# Designing a minibinder against a ricin B lectin domain

The target is a ricin B lectin domain-containing protein from the Peronosporaceae, and its sequence here may cover just one domain. The site spans strands and loops, mixing aromatic rings, glycines and charged side chains.

Target sequence: MKGNFQGLTIGWTDPRAIRNAGTNLLLSENNGGLYMSSKSNDWLVQEQQVWFFDSATQQVRSKSSDRCLDAYQAWDAGIVHVFRCIDNENNQKWTFEASTGKLKHAVHQGFCLDQDPAQGNKLQLYGCSPNNPNQQWNVIDPANI

Starting design, a three-helix minibinder of 63 residues: REYSEEDVEFLKKMAKFFNEQQLRWYIADAERFLKTNKSDPERRAFFEAMAIVFTEELERRAQ

Co-folded model of the target and the binder:
């Protein structure tokens, strides 16, 4: 059965790359370390850049460690991390808004995934703001990076 | 409320991957979590372990 992740038709087993539209860097995960990296010819790095969106659970799951994108703090600059995937865990629920490119926290209303180049590409939860490239993401087939 | 060996092994790998700035971000966020959230023992255990392991890695690098 194919699920629908808010404004996006993605099968929950389809691999995806998550690229920041402002920096062209890719959301990456290595042994729990969430970071941003460039497109790479190293297949190990390529695996770190792969995610799965699950429309039934609203989770964003890493291929690298099978852990879920998680944000506990509902305030600006609260760090985003990966944690073990938990059924019905509100901290792990996200919505991708294709019209703006925002990856919004589904429960911490008004907060978006944010990558701050001025702070070494820090990944954080931040108040959603219009036309903010730190909060604009492309969800694409890893083969088409 | 004791953190698991699996979590410690995971956090040690993460710590060796991160640069010093990243380690400090996560330590600060873990400490803030622990001050503000008293009722989720599994998450508290995980963040307690994170603060310890990442601090130890910073100390190791400073030697």
């Amino acid at each position: 059965m194919k699920g629908n992740f808010q404004g996006l038709t993605i099968g929950w087993t389809d691999p995806r790359a998550i690229r920041n539209a402002g920096t062209n860097l890719l959301l990456s995960e290595n042994n729990g370390g969430l970071y941003m990296s460039s497109k790479s010819n190293d297949w190990l790095v390529q695996e770190q850049q792969v995610w799965f969106f699950d429309s039934a659970t609203q989770q964003v799951r890493s291929k690298s460690s099978d852990r879920c994108l998680d944000a506990y703090q509902a305030w600006d600059a609260g760090i985003v991390h990966v944690f073990r995937c938990i059924d019905n865990e509100n901290n792990q629920k996200w919505t991708f808004e294709a019209s703006t490119g925002k990856l919004k926290h589904a429960v911490h209303q008004g907060f978006c995934l944010d990558q701050d180049p001025a702070q070494g590409n820090k990944l954080q939860l931040y108040g959603c703001s219009p036309n903010n490239p730190n909060q604009q993401w492309n969800v694409i087939d890893p083969a088409n990076i | 409320r004791e953190y698991s060996e699996e979590d410690v092994e995971f956090l040690k790998k993460m710590a060796k991957f991160f640069n010093e700035q990243q380690l400090r971000w996560y330590i600060a966020d873990a400490e803030r979590f622990l001050k503000t959230n008293k009722s989720d023992p599994e998450r508290r255990a995980f963040f307690e372990a994170m603060a310890i392991v990442f601090t130890e890695e910073l100390e190791r690098r400073a030697q």

All structures and binding changes described here are computational predictions, not experimental observations. Each round makes swaps in the binder and compares the variant with the incumbent, the best design so far.

## The aromatic residues of helices 1 and 2

In round 1, the F17R and Q22F variant shows far poorer predicted binding. In the incumbent, Phe17 on helix 1 rests against target Asn30 and Tyr35, while Gln22 on helix 2 only grazes that tyrosine. Trading a flat ring for a flexible, charged chain plausibly spoils the packing, but the variant cannot be placed reliably, and either swap could be responsible.

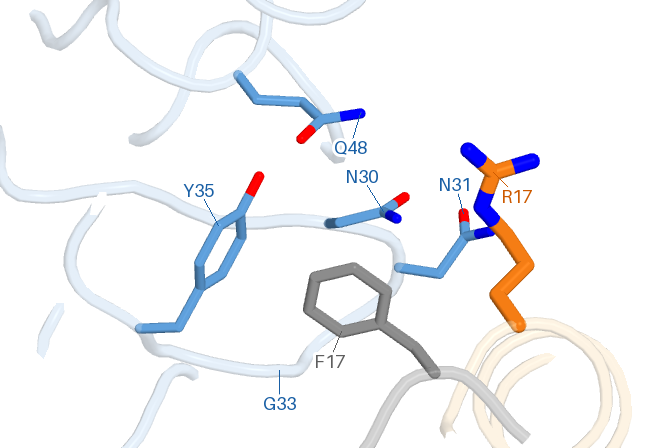
F17R near target Asn30, Gly33 and Tyr35, with the old side chain gray, the new one orange and target residues blue. Throughout, dashed lines are the polar contacts of just the one model drawn; the text follows the consensus of the predictions, so the two can differ.

Round 2 tries F10Y and W25V, and the predicted outcome against the incumbent is a large loss. Binder Phe10 lies against target Asn31, Gly32 and Arg67, and binder Trp25 against target Gln119 and Lys122. Tyrosine adds a hydroxyl to accommodate, and valine lacks tryptophan's reach. With no dependable pose for the variant, these remain possible explanations.

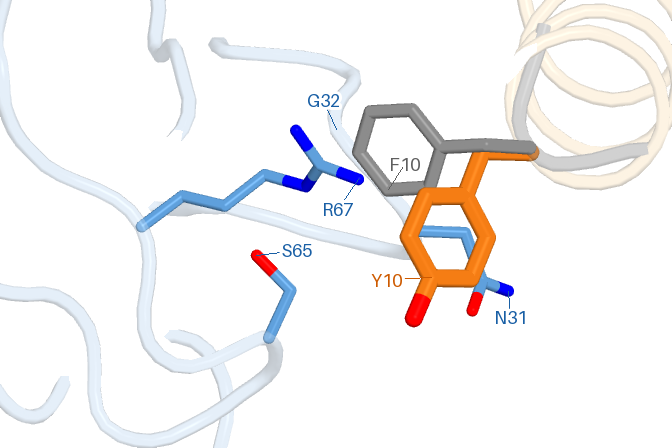
F10Y, overlaid on the incumbent's pose, beside target Asn31, Gly32, Ser65 and Arg67.

Carrying F17W and R43K in round 3, the design is expected to bind more weakly than the incumbent. Binder Trp17 keeps the old contacts and adds target Gly33, which binder Met14 loses. On helix 3, Lys43 preserves arginine's salt bridges to target Asp70 and Glu89 but leaves target Tyr72. Even conservative swaps can redistribute packing.

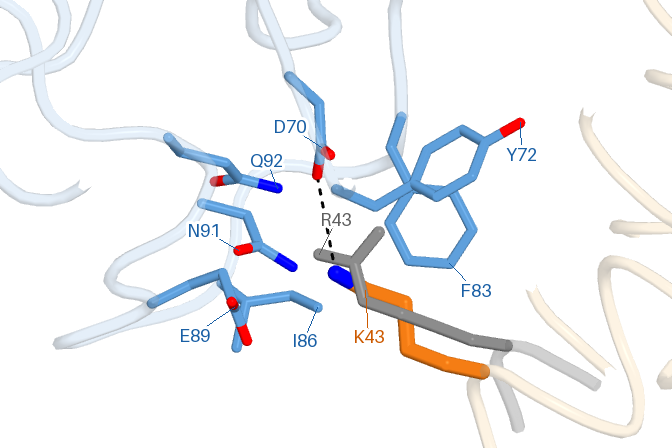
R43K among target Asp70, Tyr72, Phe83 and Glu89.

## Helix 2 and the target's Tyr72–Trp75 loop

Once F33Y and N37Q are introduced in round 4, modelled binding is about the same. Binder Tyr33 stays on target Tyr72 and reaches Gln73. In the binder loop that follows, Gln37 gives up asparagine's hydrogen bond to target Tyr72, while binder Asp29 gains one to that residue. The changes may offset each other, and the incumbent stays.

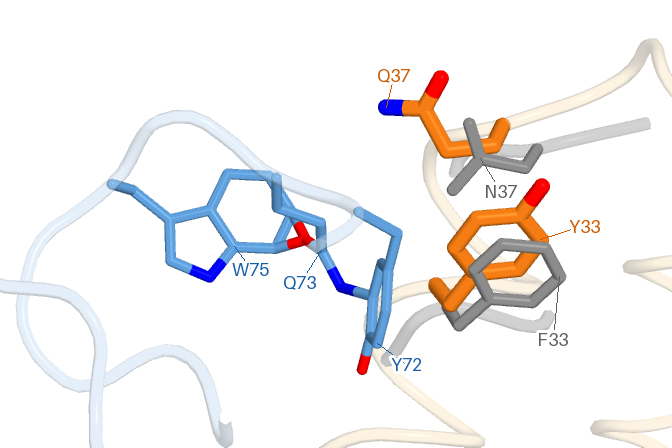
F33Y and N37Q beside target Tyr72, Gln73 and Trp75.

In round 5, R32K and F33Y make little difference to predicted binding, and neither is kept. Binder Lys32 leans on target Trp75 as arginine does, since either long, cationic chain can lie along an indole ring. Binder Tyr33 still meets target Tyr72, so its hydroxyl seems tolerated in this setting.

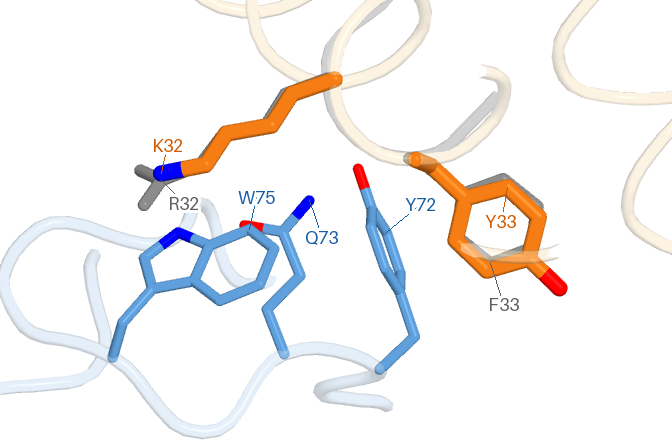
R32K and F33Y with target Tyr72, Gln73 and Trp75.

## The target's glycine pair and basic side chains

The M14L and F18L variant of round 6 shows poorer computed binding. Binder Met14 covers target Gly32 and Gly33, and Phe18, just past helix 1, also covers Gly33. Leucine retains only target Gly32 from position 14 and makes no stable contact from position 18. Glycines leave the backbone exposed, and branched leucine may cover that shallow surface less well.

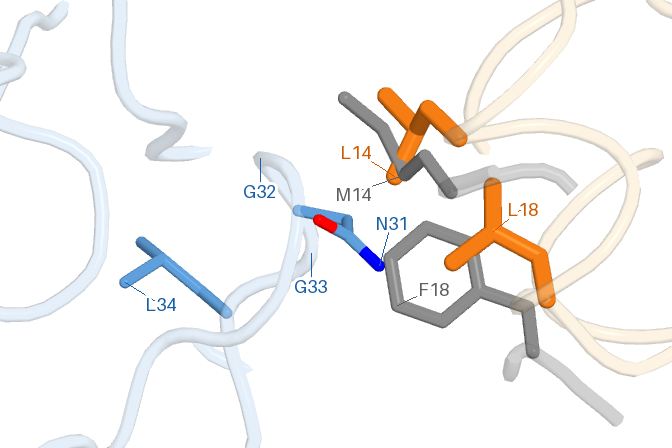
M14L and F18L near target Gly32, Gly33 and Leu34.

For W25T and E42W in round 7, the predicted outcome is a loss. Threonine removes the binder ring that lies on target Gln119 and Lys122, while tryptophan on helix 3 removes the charge that pairs with target Arg84. The variant's placement is uncertain, so its contacts cannot tell us which matters more.

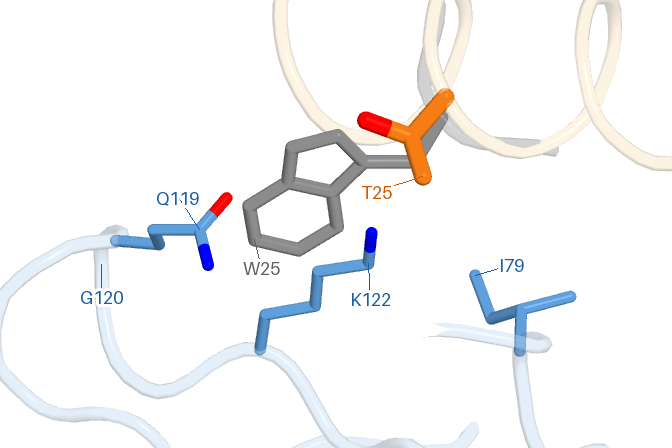
W25T, overlaid on the incumbent's pose, near target Ile79, Gln119 and Lys122.

With F10D and F18D in round 8, the design is predicted to be a weaker binder than the incumbent. Binder Asp10 forms a salt bridge with target Arg67 in place of the ring's broader packing, and binder Asp18 merely brushes target Gly33. Binder Asp29 also loses its hydrogen bond to target Ile79. The new charge pair apparently cannot repay these losses.

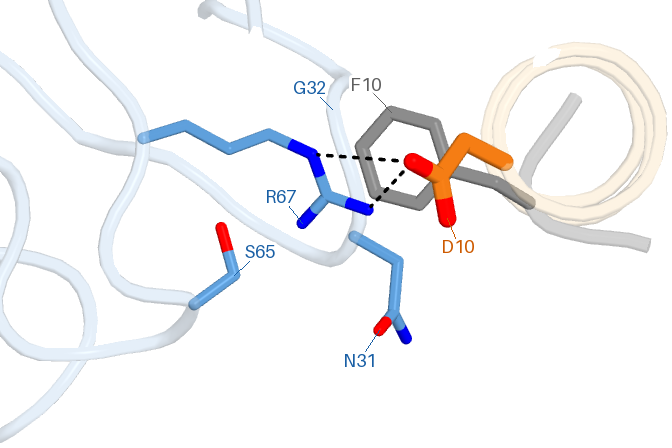
F10D beside target Asn31, Gly32 and Arg67.

Once round 9 introduces E42D and T55K, computed binding is neither clearly tighter nor weaker. The shorter Asp42 loses the salt bridge to target Arg84, and position 55, further along helix 3, has no lasting target contact before or after. That bridge therefore looks dispensable. The starting design remains the incumbent.

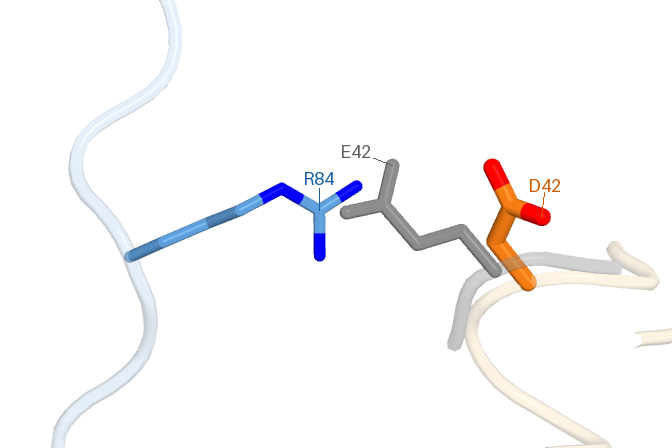
E42D beside target Arg84.

## Backbone contacts and ring packing across the helices

In round 10, D29G and N37Q make the design bind better, by prediction. Binder Asp29 touches target Ile79 and hydrogen-bonds to its backbone, whereas Gly29 uses its own backbone to bond with target Gln73. Binder residue 37 shifts from target Tyr72 to Trp75. Glycine usually costs helix stability, but here it may let helix 2 approach more closely. N37Q brings no gain alongside F33Y in round 4, which points toward glycine without isolating it. Both swaps are carried forward.

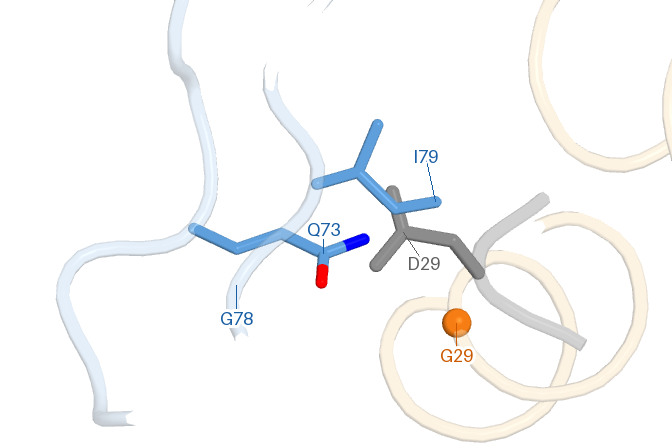
D29G near target Gln73, Gly78 and Ile79.

Round 11's variant, F17L with F18A, shows far poorer predicted binding than the new incumbent. Binder Leu17 touches target Asn30 and Asn31 but loses Gly33 and Tyr35, and binder Ala18 holds no steady contact. The paired phenylalanines seem to cover this patch in a way smaller aliphatic groups cannot.

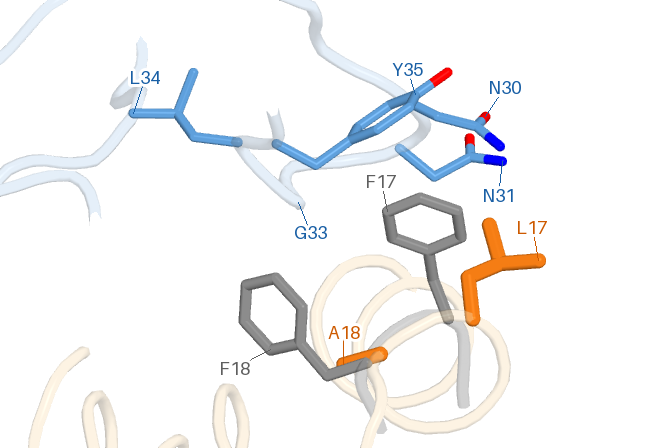
F17L and F18A near target Asn30, Asn31, Gly33 and Tyr35.

The computed outcome for F33Y and M50P in round 12 is a large loss. Binder Tyr33 adds a contact with target Trp75, and position 50 loses only a glancing touch on target Ile79. However, binder Arg43 loses its salt bridges and binder Trp25 leaves target Gln119. Proline lacks the amide hydrogen that a helix uses, so distortion of helix 3 is a reasonable inference.

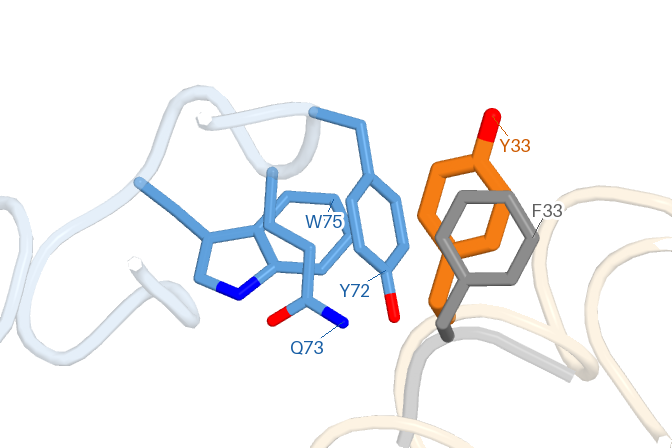
F33Y beside target Tyr72, Gln73 and Trp75.

Carrying W25F and F47I in round 13, the binder is expected to be weaker than the incumbent. Its Phe25 keeps target Lys122 but exchanges Gln119 for Ile79. Its Ile47 settles on target Tyr72, which the old ring only skims. The smaller side chains may fit less well, and binder Asp40 now sits near target Glu89, a possible repulsion.

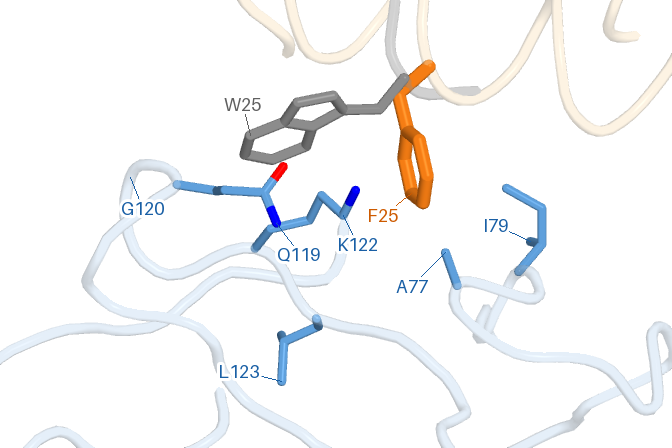
W25F among target Ile79, Gln119, Gly120 and Lys122.

## Around the target's Phe83 and Tyr72

Once D7S and F46L enter in round 14, predicted binding becomes far weaker. Position 7 on helix 1 has no stable contact either way, and binder Leu46 still meets target Phe83. Elsewhere, some contacts appear while binder Phe10 and Phe17 slip off the target glycines. Lost ring-to-ring packing may contribute, but the contacts do not explain so large a drop.

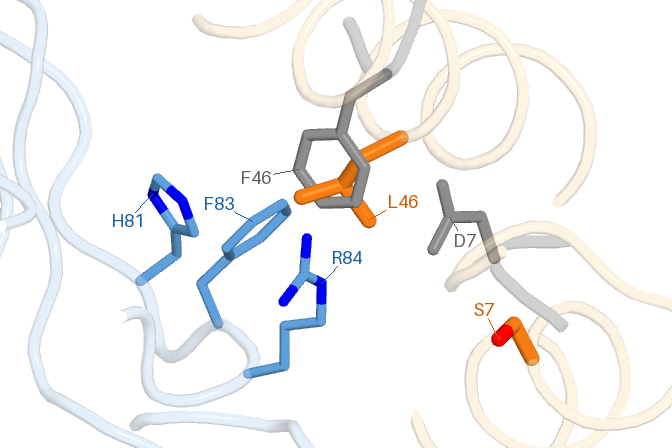
F46L and D7S, with target His81, Phe83 and Arg84.

In round 15, D7E and R43F make the design bind better in the model. Binder Glu7 has no steady partner. Binder Phe43 gives up arginine's salt bridges and instead nestles among target Asp70, Tyr72, Phe83, Glu89 and Asn91, while binder Thr36 and Lys38 gain contacts with target Trp75. Exposed salt bridges compete with water, so a ring filling this partly aromatic niche may be worth more. Both swaps join the incumbent.

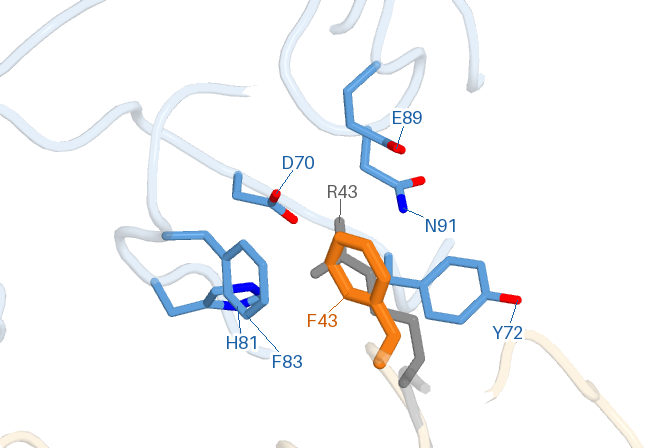
R43F among target Asp70, Tyr72, Phe83, Glu89 and Asn91.

The F18L and F33Y variant of round 16 shows much poorer modelled binding. Binder Leu18 only grazes target Gly33 and Leu34. Binder Tyr33 keeps the old ring's partners, though binder Lys38 leaves target Trp75. Every variant so far lacking Phe18 fares worse, which casts suspicion on F18L, but tyrosine may also suit this incumbent less than it suits the starting design.

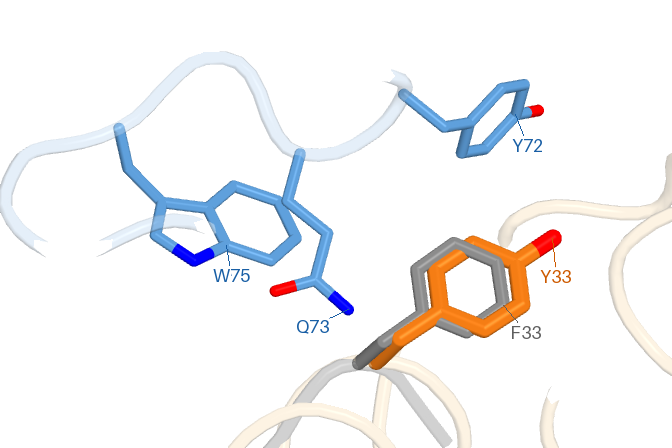
F33Y with target Tyr72, Gln73 and Trp75.

For K38L and E42L in round 17, the predicted outcome is a gain, and both are kept. In the binder's loop, Leu38 retains lysine's contacts with target Tyr72 and Trp75. Binder Leu42 stays on target Phe83 and gives up the bridge to Arg84. Nonpolar chains plausibly suit these rings because burying them strips no water from a charge. New polar contacts may help too: binder Arg1 pairs with target Glu89, binder Glu7 pairs with target Arg67, and the backbone of binder Asp40 hydrogen-bonds to target Tyr72.

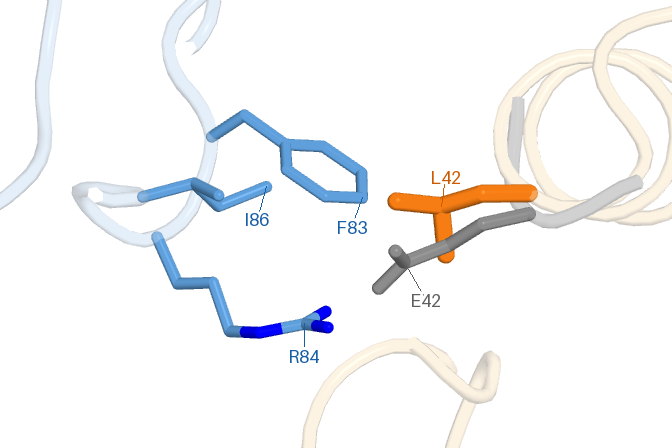
E42L near target Phe83, Arg84 and Ile86.

With G29D and F33Y in round 18, the design is expected to bind far more weakly than the incumbent. Binder Asp29 hydrogen-bonds to target Tyr72 and the Ile79 backbone, but glycine's bond to target Gln73 disappears. Binder residue 33 loses target Trp75, and the salt bridges from binder Arg1 to target Glu89 and binder Glu7 to target Arg67 break. A side chain at 29 may shift the whole binder, consistent with round 10, though F33Y could share the blame.

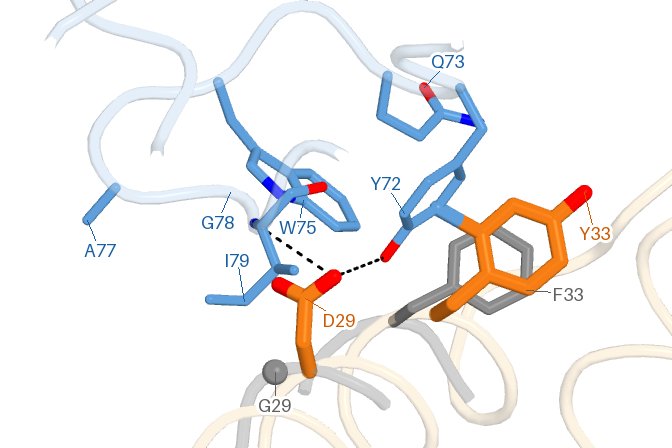
G29D and F33Y near target Tyr72, Gln73, Trp75 and Ile79.

## The whole interface

The best design is the incumbent from round 17, carrying D7E, D29G, N37Q, K38L, E42L and R43F. It is predicted to bind far better than the starting design, and its interface is modelled with confidence.

Final sequence: REYSEEEVEFLKKMAKFFNEQQLRWYIAGAERFLKTQLSDPLFRAFFEAMAIVFTEELERRAQ

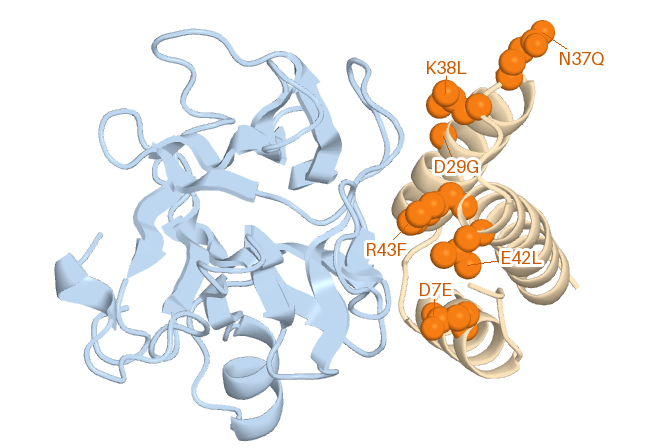
The final complex, with the target pale blue, the binder pale orange and side chains that differ from the start as orange spheres.

The predictions favor a broad aromatic face on the binder, although paired swaps make each position's preference an inference. Binder Phe10, Met14, Phe17 and Phe18 cover the target's Asn30–Tyr35 stretch, and binder Trp25 reaches target Gln119 and Lys122. Binder Phe33, Phe43, Phe46 and Phe47 gather around target Tyr72, His81 and Phe83. Binder Tyr26 hydrogen-bonds to the backbone of target Val80, but its importance is untested.

They also favor glycine at binder position 29, where the backbone meets target Gln73, and leucines at 38 and 42 against the target's rings. Charge appears to suit the edge, where binder Glu7 ends up paired with target Arg67 and Arg84.

The predictions disfavor designs that shrink the rings at binder positions 17, 18, 25 or 46, put charge at 10, 17 or 18, restore aspartate at 29, or place proline within helix 3. On this target, they tend to reward close packing even at the price of a salt bridge.